# Tuning an antibody against a SinR family protein

The surface this antibody covers has a helix bearing phenylalanines and a lysine, strands that present a tryptophan among polar side chains, and a largely polar loop. It belongs to a SinR family protein from a termite gut metagenome.

Target sequence: MLYQIIYELKNSQKDYFAFFQALKTLGETNQFMNNAWFIFSSSSEKDIYDSLKKHLDDGDHIFVSLIEKRNNLQGWLASSSVEWLNKHR

The binder is an antibody Fv, numbered sequentially along each chain.

Starting design: VH: EVQLLESGGGLVQPGGSLRLSCAASGFTFSDFLMAWVRQAPGKGLEWVSLLGSSTSKPYYADSVKGRFTISRDNSKNTLFLQMNRLRVEDTAVYFCVRDDLYSLDPDTLWGRGTLVTVSS VL: DIQMTQSPSTLSASVGDRVTMTCRASQTVSYFLAWYQQKPGKAPKLLIYQAYKLKSGIPSRFSGSGSGTEFTLTISSLQPDDVATYYCQQYLDLFTFGLGTKVEIK

The two are predicted to dock like this:
Amino acid sequence: MLYQIIYELKNSQKDYFAFFQALKTLGETNQFMNNAWFIFSSSSEKDIYDSLKKHLDDGDHIFVSLIEKRNNLQGWLASSSVEWLNKHR
Amino acid sequence: EVQLLESGGGLVQPGGSLRLSCAASGFTFSDFLMAWVRQAPGKGLEWVSLLGSSTSKPYYADSVKGRFTISRDNSKNTLFLQMNRLRVEDTAVYFCVRDDLYSLDPDTLWGRGTLVTVSS
Amino acid sequence: DIQMTQSPSTLSASVGDRVTMTCRASQTVSYFLAWYQQKPGKAPKLLIYQAYKLKSGIPSRFSGSGSGTEFTLTISSLQPDDVATYYCQQYLDLFTFGLGTKVEIK
């Protein structure tokens, strides 16, 4: 299943290493914007959310959404991200 | 006031061992990801090993995997690198690094380094 | 492992010149790219993180750009204090450094 993940990290006193390690282990990934990733995973959106949220502070934000094949998409991304997205749709 | 100080470098023969230490002061040591980075004379920087908090798995560069062991003692604010089966190509200045690049406003902290020379 | 290739290996310029140097990754590192300045006998100093973000206290003549596989460090007006070797480092998948660009005043 293909997901997009969008986050906003706010704590200037926190090292987010564990959060980014968790992101990279969820499946095949592509960071397509500064704060946004595509993830190809067999996990549910709730399992993805739970695995990431535990590495965040109360002031941080995260949004996980499923991208289904039937969804129409439109965007302007780096060619490597477009190629990655097309390969995993 | 905030500093890292490496020690334990020296001259060793190929196949020998050394243990490097890095004393940290002026910050809460246990909160930080720590690393070893080396620089051979006249050469560039090469990461060696990385260790997070007490629950994280250590990471090693392929060139040192199986020979080097990173560890830390948070009660003594000290990072260690055990180097076994040393080779001539391990000759370098070894830097202790507090690595916070994944923070929102990073300020990486480097020690002055300790020289390890591996020579017959 | 992700290899980092820096060019040129040595760069000579006059005081006041705009200088640029490049860093290429063997595979995408997104924005996880840092630049360091190192003077002889000293530890490296962080200049740029997240490809383009200037670390606090670094002069505004330094700037970074790029994402994915191609990155540039620019010094808008070279100063004598900028004579050093500059390293790029990816930190998406562990860490790897480029071999450095040595900047000299001619």

Each trial makes a mutation in the running best and is judged against it. All structures and binding effects here are computed, and only experiments could confirm them.

## 1. What does light-chain Leu92Tyr do?

It is predicted to boost binding and joins the running best. In CDR-L3, leucine makes a backbone hydrogen bond to target Lys24. Tyrosine keeps that bond and also rests against the lysine, plausibly because a flat ring suits lysine's long hydrocarbon stem. Nearby, contact with target Gln31 passes from light-chain Phe32 to light-chain Tyr31.

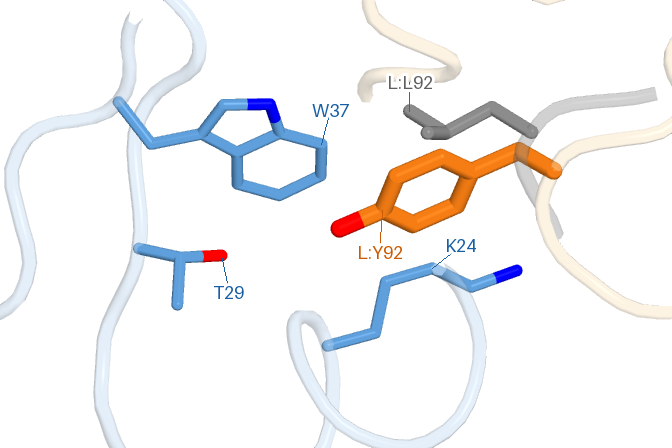
Light-chain Leu92Tyr, with the old side chain gray, the new one orange, and target Lys24, Thr29 and Trp37 blue. Only one of the repeated predictions is pictured each time, with dashes for its possible hydrogen bonds; the discussion ignores those that don't recur across predictions.

## 2. How does light-chain Tyr92Glu fare?

This variant is far less likely to bind, by the model, so tyrosine stays. An acid might seem a natural partner for target Lys24, but no reliable bound arrangement emerges. Losing the ring that lay against the lysine may be the cause.

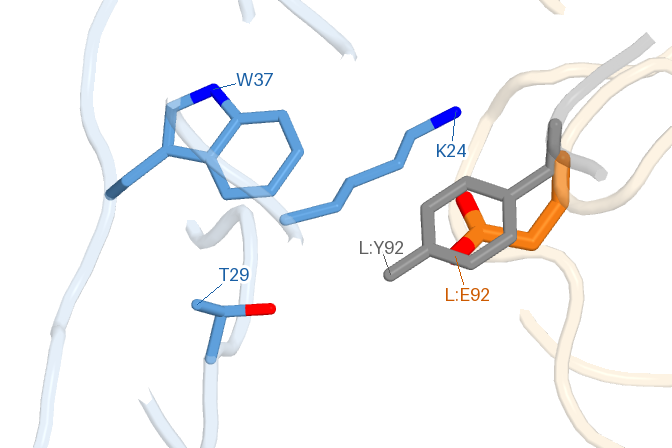
Light-chain Tyr92Glu beside target Lys24, Thr29 and Trp37.

## 3. What comes of light-chain Ser30Tyr?

The mutation is predicted to boost binding and is carried forward. Serine in CDR-L1 touches only target Gln31, while tyrosine spans Asn30 as well, and that broader coverage probably helps. Light-chain Phe32 takes back the target Gln31 contact from light-chain Tyr31, although heavy-chain Tyr102 loses a backbone hydrogen bond with target Tyr16.

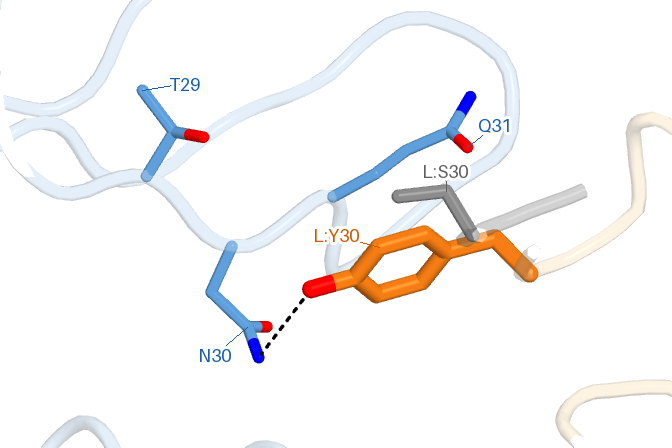
Light-chain Ser30Tyr with target Thr29, Asn30 and Gln31.

## 4. What happens with heavy-chain Tyr102Asp?

It is predicted to diminish binding sharply and is dropped. This CDR-H3 tyrosine sits against target Phe17 and Phe20 and hydrogen bonds to Lys24. With aspartate, the antibody cannot be placed with confidence. A short, charged side chain is presumably a poor partner for the helix's aromatic face.

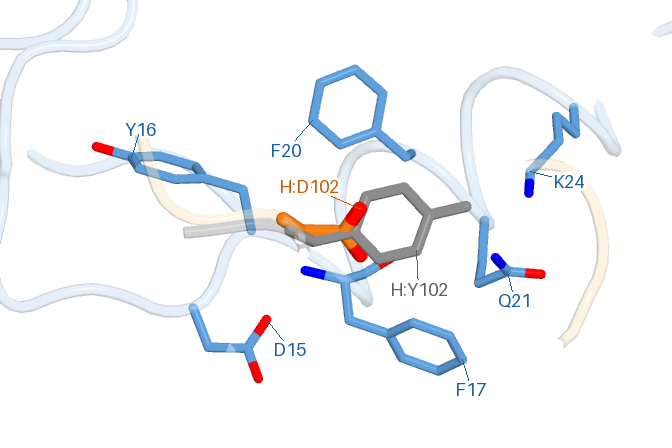
Heavy-chain Tyr102Asp laid onto the earlier design's pose, near target Tyr16, Phe17, Phe20 and Lys24.

## 5. What does heavy-chain Ser54Glu do?

Predicted binding is about the same, so the running best keeps serine. Neither residue makes lasting contact with the target from this CDR-H2 position. Elsewhere, heavy-chain Leu33 gains a backbone hydrogen bond to target Asp15 and heavy-chain Leu50 meets target Phe17, while light-chain Tyr52 loses its hydrogen bond to target Asn34.

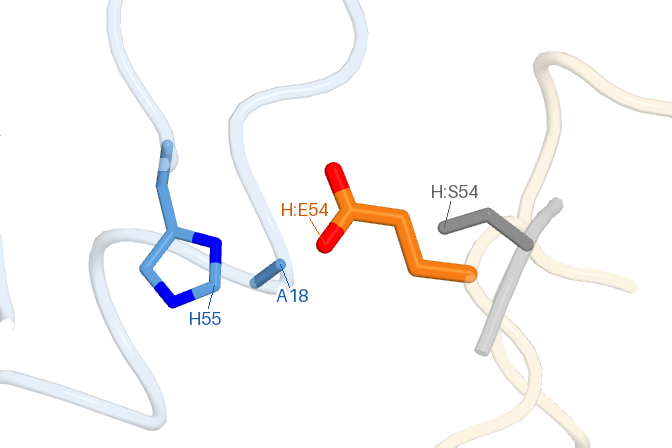
Heavy-chain Ser54Glu with target Ala18 and His55.

## 6. How does heavy-chain Leu104Asn fare?

By the model, it is less likely to bind, and leucine stays. From CDR-H3, leucine nestles against target Leu9, Lys10, Asn11, Ser12 and Tyr16. Asparagine trades all this for a hydrogen bond to the Leu9 backbone, apparently a poor exchange. Light-chain Tyr30 gains a hydrogen bond to the target Thr29 backbone, but light-chain Phe32 and Tyr52 release target Gln31 and Asn34, respectively.

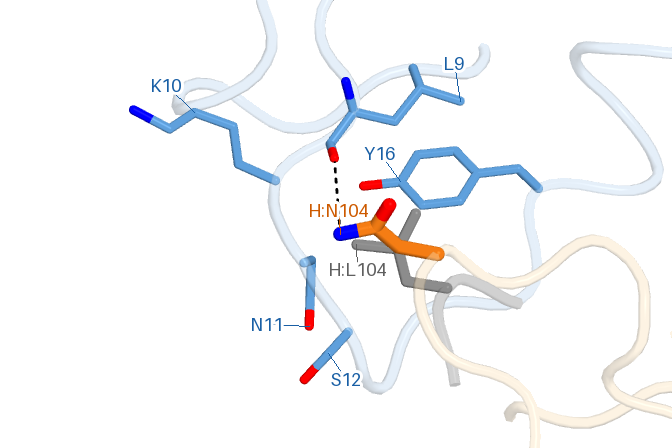
Heavy-chain Leu104Asn among target Leu9, Lys10, Asn11, Ser12 and Tyr16.

## 7. What is the effect of light-chain Tyr30Phe?

Removing the hydroxyl is predicted to diminish binding, so tyrosine remains. Phenylalanine still touches target Gln31 but no longer Asn30. The hydroxyl shows no hydrogen bond to the target in the running best, so its value may lie in extra reach over this polar strand.

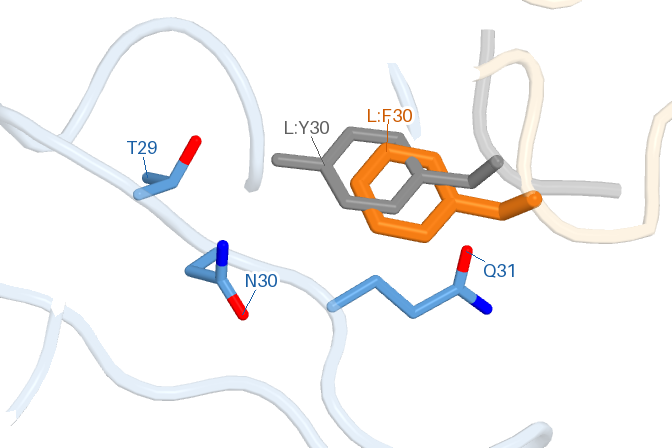
Light-chain Tyr30Phe beside target Thr29, Asn30 and Gln31.

## 8. What comes of light-chain Phe32Gly?

The glycine variant is much less likely to bind, by the model, and is set aside. This CDR-L1 phenylalanine lies against target Phe20, Gln31 and Trp37, bridging helix and strands. Without it no convincing complex forms, probably because glycine leaves a gap beside the target's rings and loosens the antibody loop.

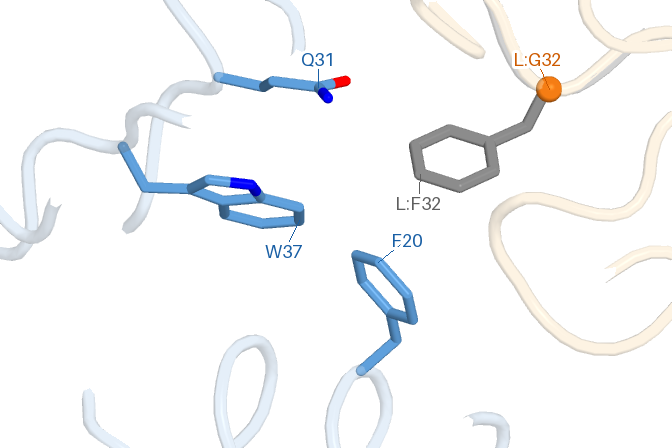
Light-chain Phe32Gly laid onto the earlier design's pose, with target Phe20, Gln31 and Trp37.

## 9. What does light-chain Tyr92Glu do with light-chain Tyr30 in place?

Again it is predicted to diminish binding severely, and it is not kept. Light-chain Tyr92 now leans on target Trp37 as well as Lys24, while glutamate once more yields no dependable placement. The mutation in CDR-L1 does not appear to make this ring dispensable.

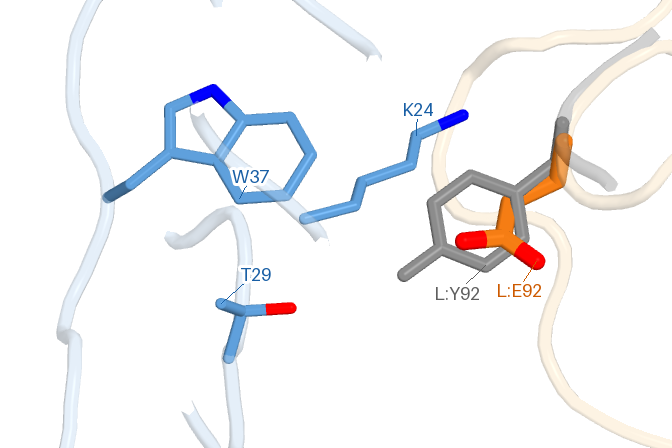
Light-chain Tyr92Glu with target Lys24, Thr29 and Trp37.

## 10. How does heavy-chain Tyr59Arg fare?

By the model, arginine makes the antibody far less likely to bind, so the running best stands. The CDR-H2 tyrosine rests on target Phe17, whereas the variant has no trustworthy bound structure. A flexible, charged side chain may be a poor substitute for a ring on this hydrophobic patch.

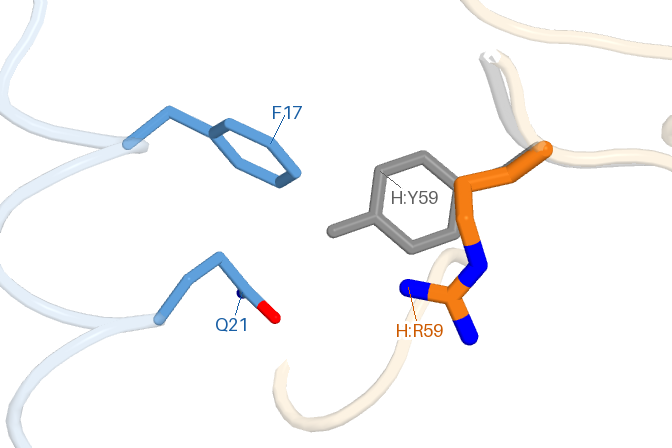
Heavy-chain Tyr59Arg laid onto the earlier design's pose, near target Phe17 and Gln21.

## 11. What happens with light-chain Tyr30Ile?

It is predicted to diminish binding greatly and is discarded. Like phenylalanine, isoleucine keeps target Gln31 and loses Asn30. Light-chain Phe32 also parts from target Trp37, and light-chain Tyr52 from target Asn34, which may explain the larger penalty. New hydrogen bonds from light-chain Tyr31 to target Gln31 and the Asn34 backbone do not make up for it.

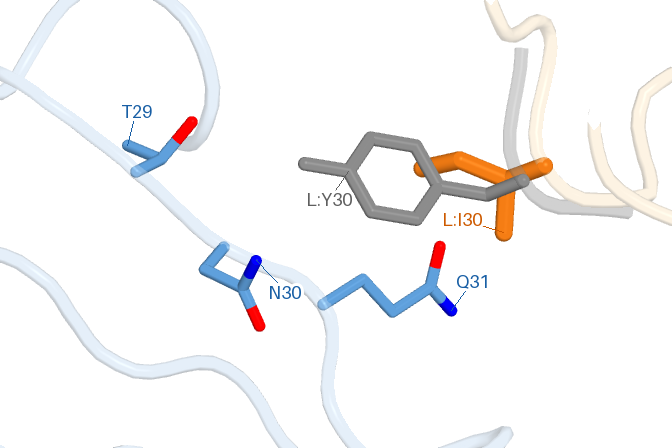
Light-chain Tyr30Ile next to target Thr29, Asn30 and Gln31.

## 12. What is the effect of light-chain Tyr31Ser?

This design is more likely to bind, by the model, and becomes the running best. The CDR-L1 tyrosine only grazes target Gln31 and Asn34, and serine just brushes Gln31. Heavy-chain Leu50 gains contact with target Phe17, while light-chain Tyr52 loses its hydrogen bond to target Asn34. These contacts do not clearly explain the gain, though shedding bulk may let the interface settle.

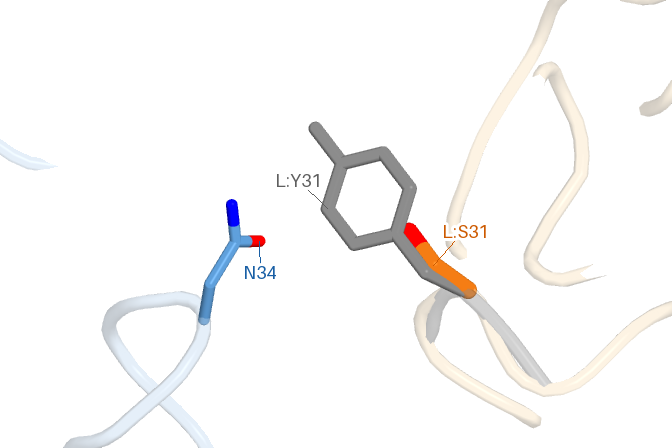
Light-chain Tyr31Ser near target Asn34.

## 13. What does heavy-chain Leu104Val do?

Valine is predicted to diminish binding, so leucine is retained. It still meets target Leu9 and Tyr16 but loses Lys10, Asn11 and Ser12. Together with the asparagine result, this suggests that both length and nonpolar character matter. Heavy-chain Leu50 and Tyr59 also lose target Phe17, although light-chain Tyr52 regains its bond to target Asn34.

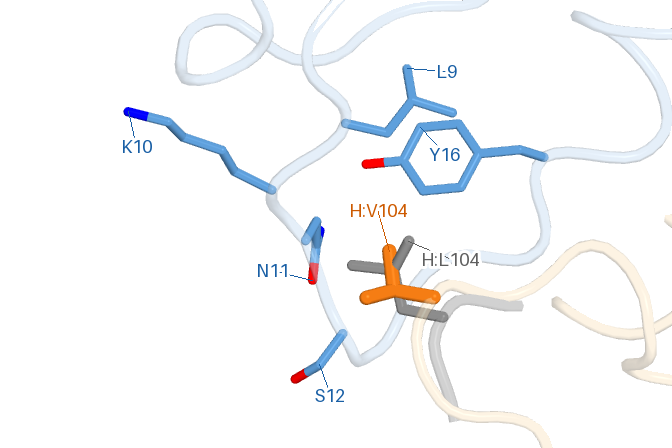
Heavy-chain Leu104Val among target Leu9, Lys10, Asn11, Ser12 and Tyr16.

## 14. How does light-chain Phe32Val fare?

The variant is far less likely to bind, by the model, and phenylalanine stays. Valine gives up target Phe20 and Trp37 and scarcely reaches Gln31. As with glycine, the likely problem is that a smaller residue cannot fill the ring's space.

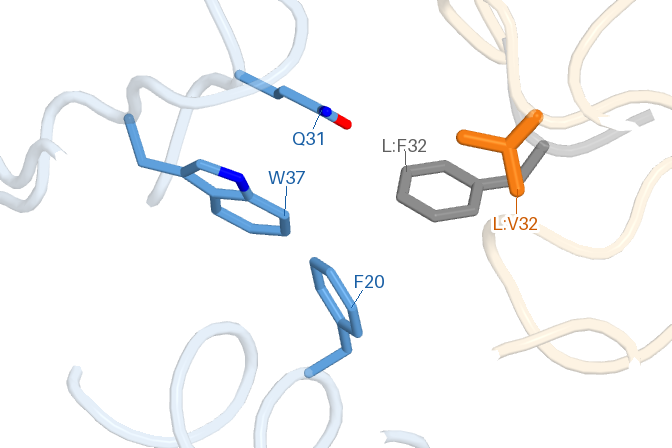
Light-chain Phe32Val with target Phe20, Gln31 and Trp37.

## 15. What comes of heavy-chain Asp100Gly?

It leaves predicted binding essentially unchanged and is not adopted. Neither aspartate nor glycine consistently touches the target, although the position lies in CDR-H3. Heavy-chain Leu50 slips off target Phe17 with little apparent cost.

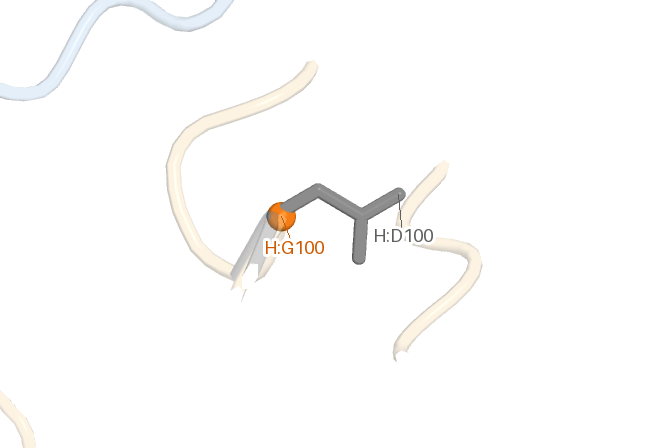
Heavy-chain Asp100Gly, with no target residue close enough to draw.

## 16. What happens with heavy-chain Ser103Thr?

The added methyl group is predicted to diminish binding sharply, so serine remains. In CDR-H3, serine skims target Lys14 and Asp15, while threonine sits more firmly against Asp15. The contacts do not explain so large a loss. Branching might strain the loop between heavy-chain Tyr102 and Leu104.

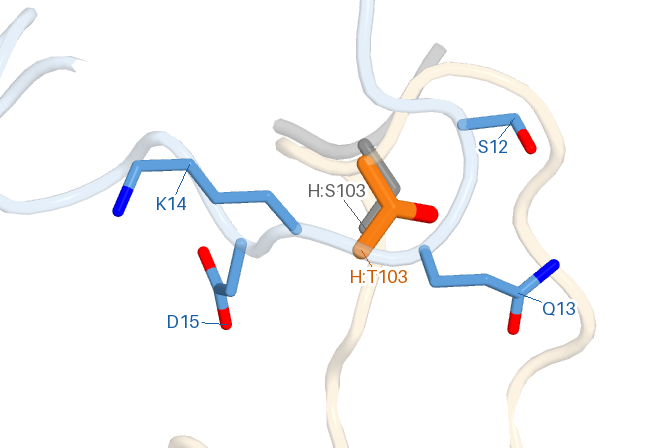
Heavy-chain Ser103Thr beside target Ser12, Gln13, Lys14 and Asp15.

## 17. What is the effect of light-chain Tyr92Asp?

By the model, this variant is much less likely to bind, and it is dropped. Aspartate keeps the backbone hydrogen bond to target Lys24 and even adds a salt bridge to it, but loses tyrosine's packing against Lys24 and Trp37. In line with the glutamate trials, charge pairing seems worth less here than a ring's broad contact.

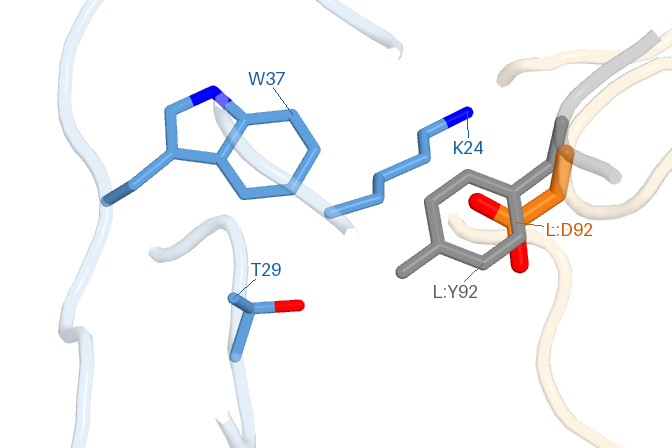
Light-chain Tyr92Asp near target Lys24, Thr29 and Trp37.

## 18. What does heavy-chain Leu33Phe do?

It is predicted to diminish binding, and leucine stays. This CDR-H1 leucine touches target Phe17, and phenylalanine keeps that contact while adding Asp15. The extra contact may be unwelcome, since a nonpolar ring can shield an acid from water without offering it a partner.

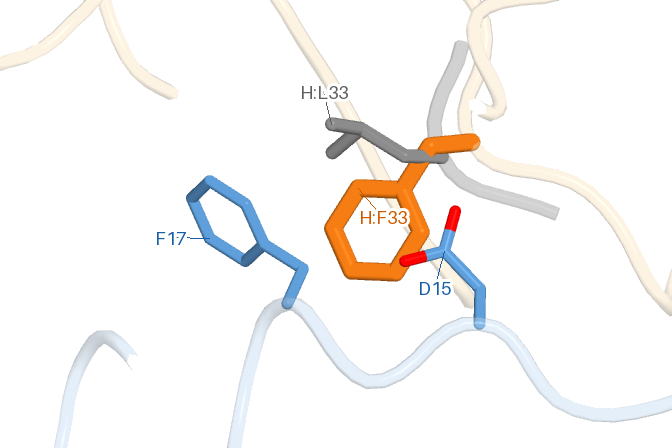
Heavy-chain Leu33Phe with target Asp15 and Phe17.

## The resulting design

The overall best carries light-chain Ser30Tyr, Tyr31Ser and Leu92Tyr, with the heavy chain unchanged. By the model, it is far more likely to bind than the starting design, and its interface is predicted with confidence.

Final design: VH: EVQLLESGGGLVQPGGSLRLSCAASGFTFSDFLMAWVRQAPGKGLEWVSLLGSSTSKPYYADSVKGRFTISRDNSKNTLFLQMNRLRVEDTAVYFCVRDDLYSLDPDTLWGRGTLVTVSS VL: DIQMTQSPSTLSASVGDRVTMTCRASQTVYSFLAWYQQKPGKAPKLLIYQAYKLKSGIPSRFSGSGSGTEFTLTISSLQPDDVATYYCQQYYDLFTFGLGTKVEIK

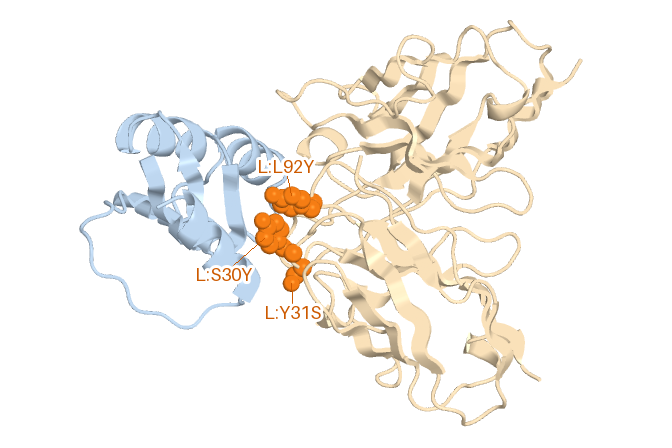
The whole final complex, with the target pale blue, the binder pale orange, and side chains that differ from the start as orange spheres.

## What this target wants from a binder

The predictions favor covering the target's aromatic residues with rings and leucines. Heavy-chain Leu33, Leu50, Tyr59 and Tyr102 surround target Phe17, with Tyr102 also reaching Tyr16, Phe20 and Lys24. Light-chain Phe32 spans target Phe20, Gln31 and Trp37. Tyrosine is preferred at light-chain 92, against target Lys24 and Trp37, and at light-chain 30, across target Asn30 and Gln31. Heavy-chain 104 does best with leucine's nonpolar reach into the target loop, while small serines suit heavy-chain 103 and light-chain 31.

The predictions argue against replacing the closely packed rings with charged or smaller residues, even where a salt bridge is available, and against adding bulk at heavy-chain 33 or 103. The mutations at heavy-chain 54 and 100, which lack steady contact with the target, offer no expected gain.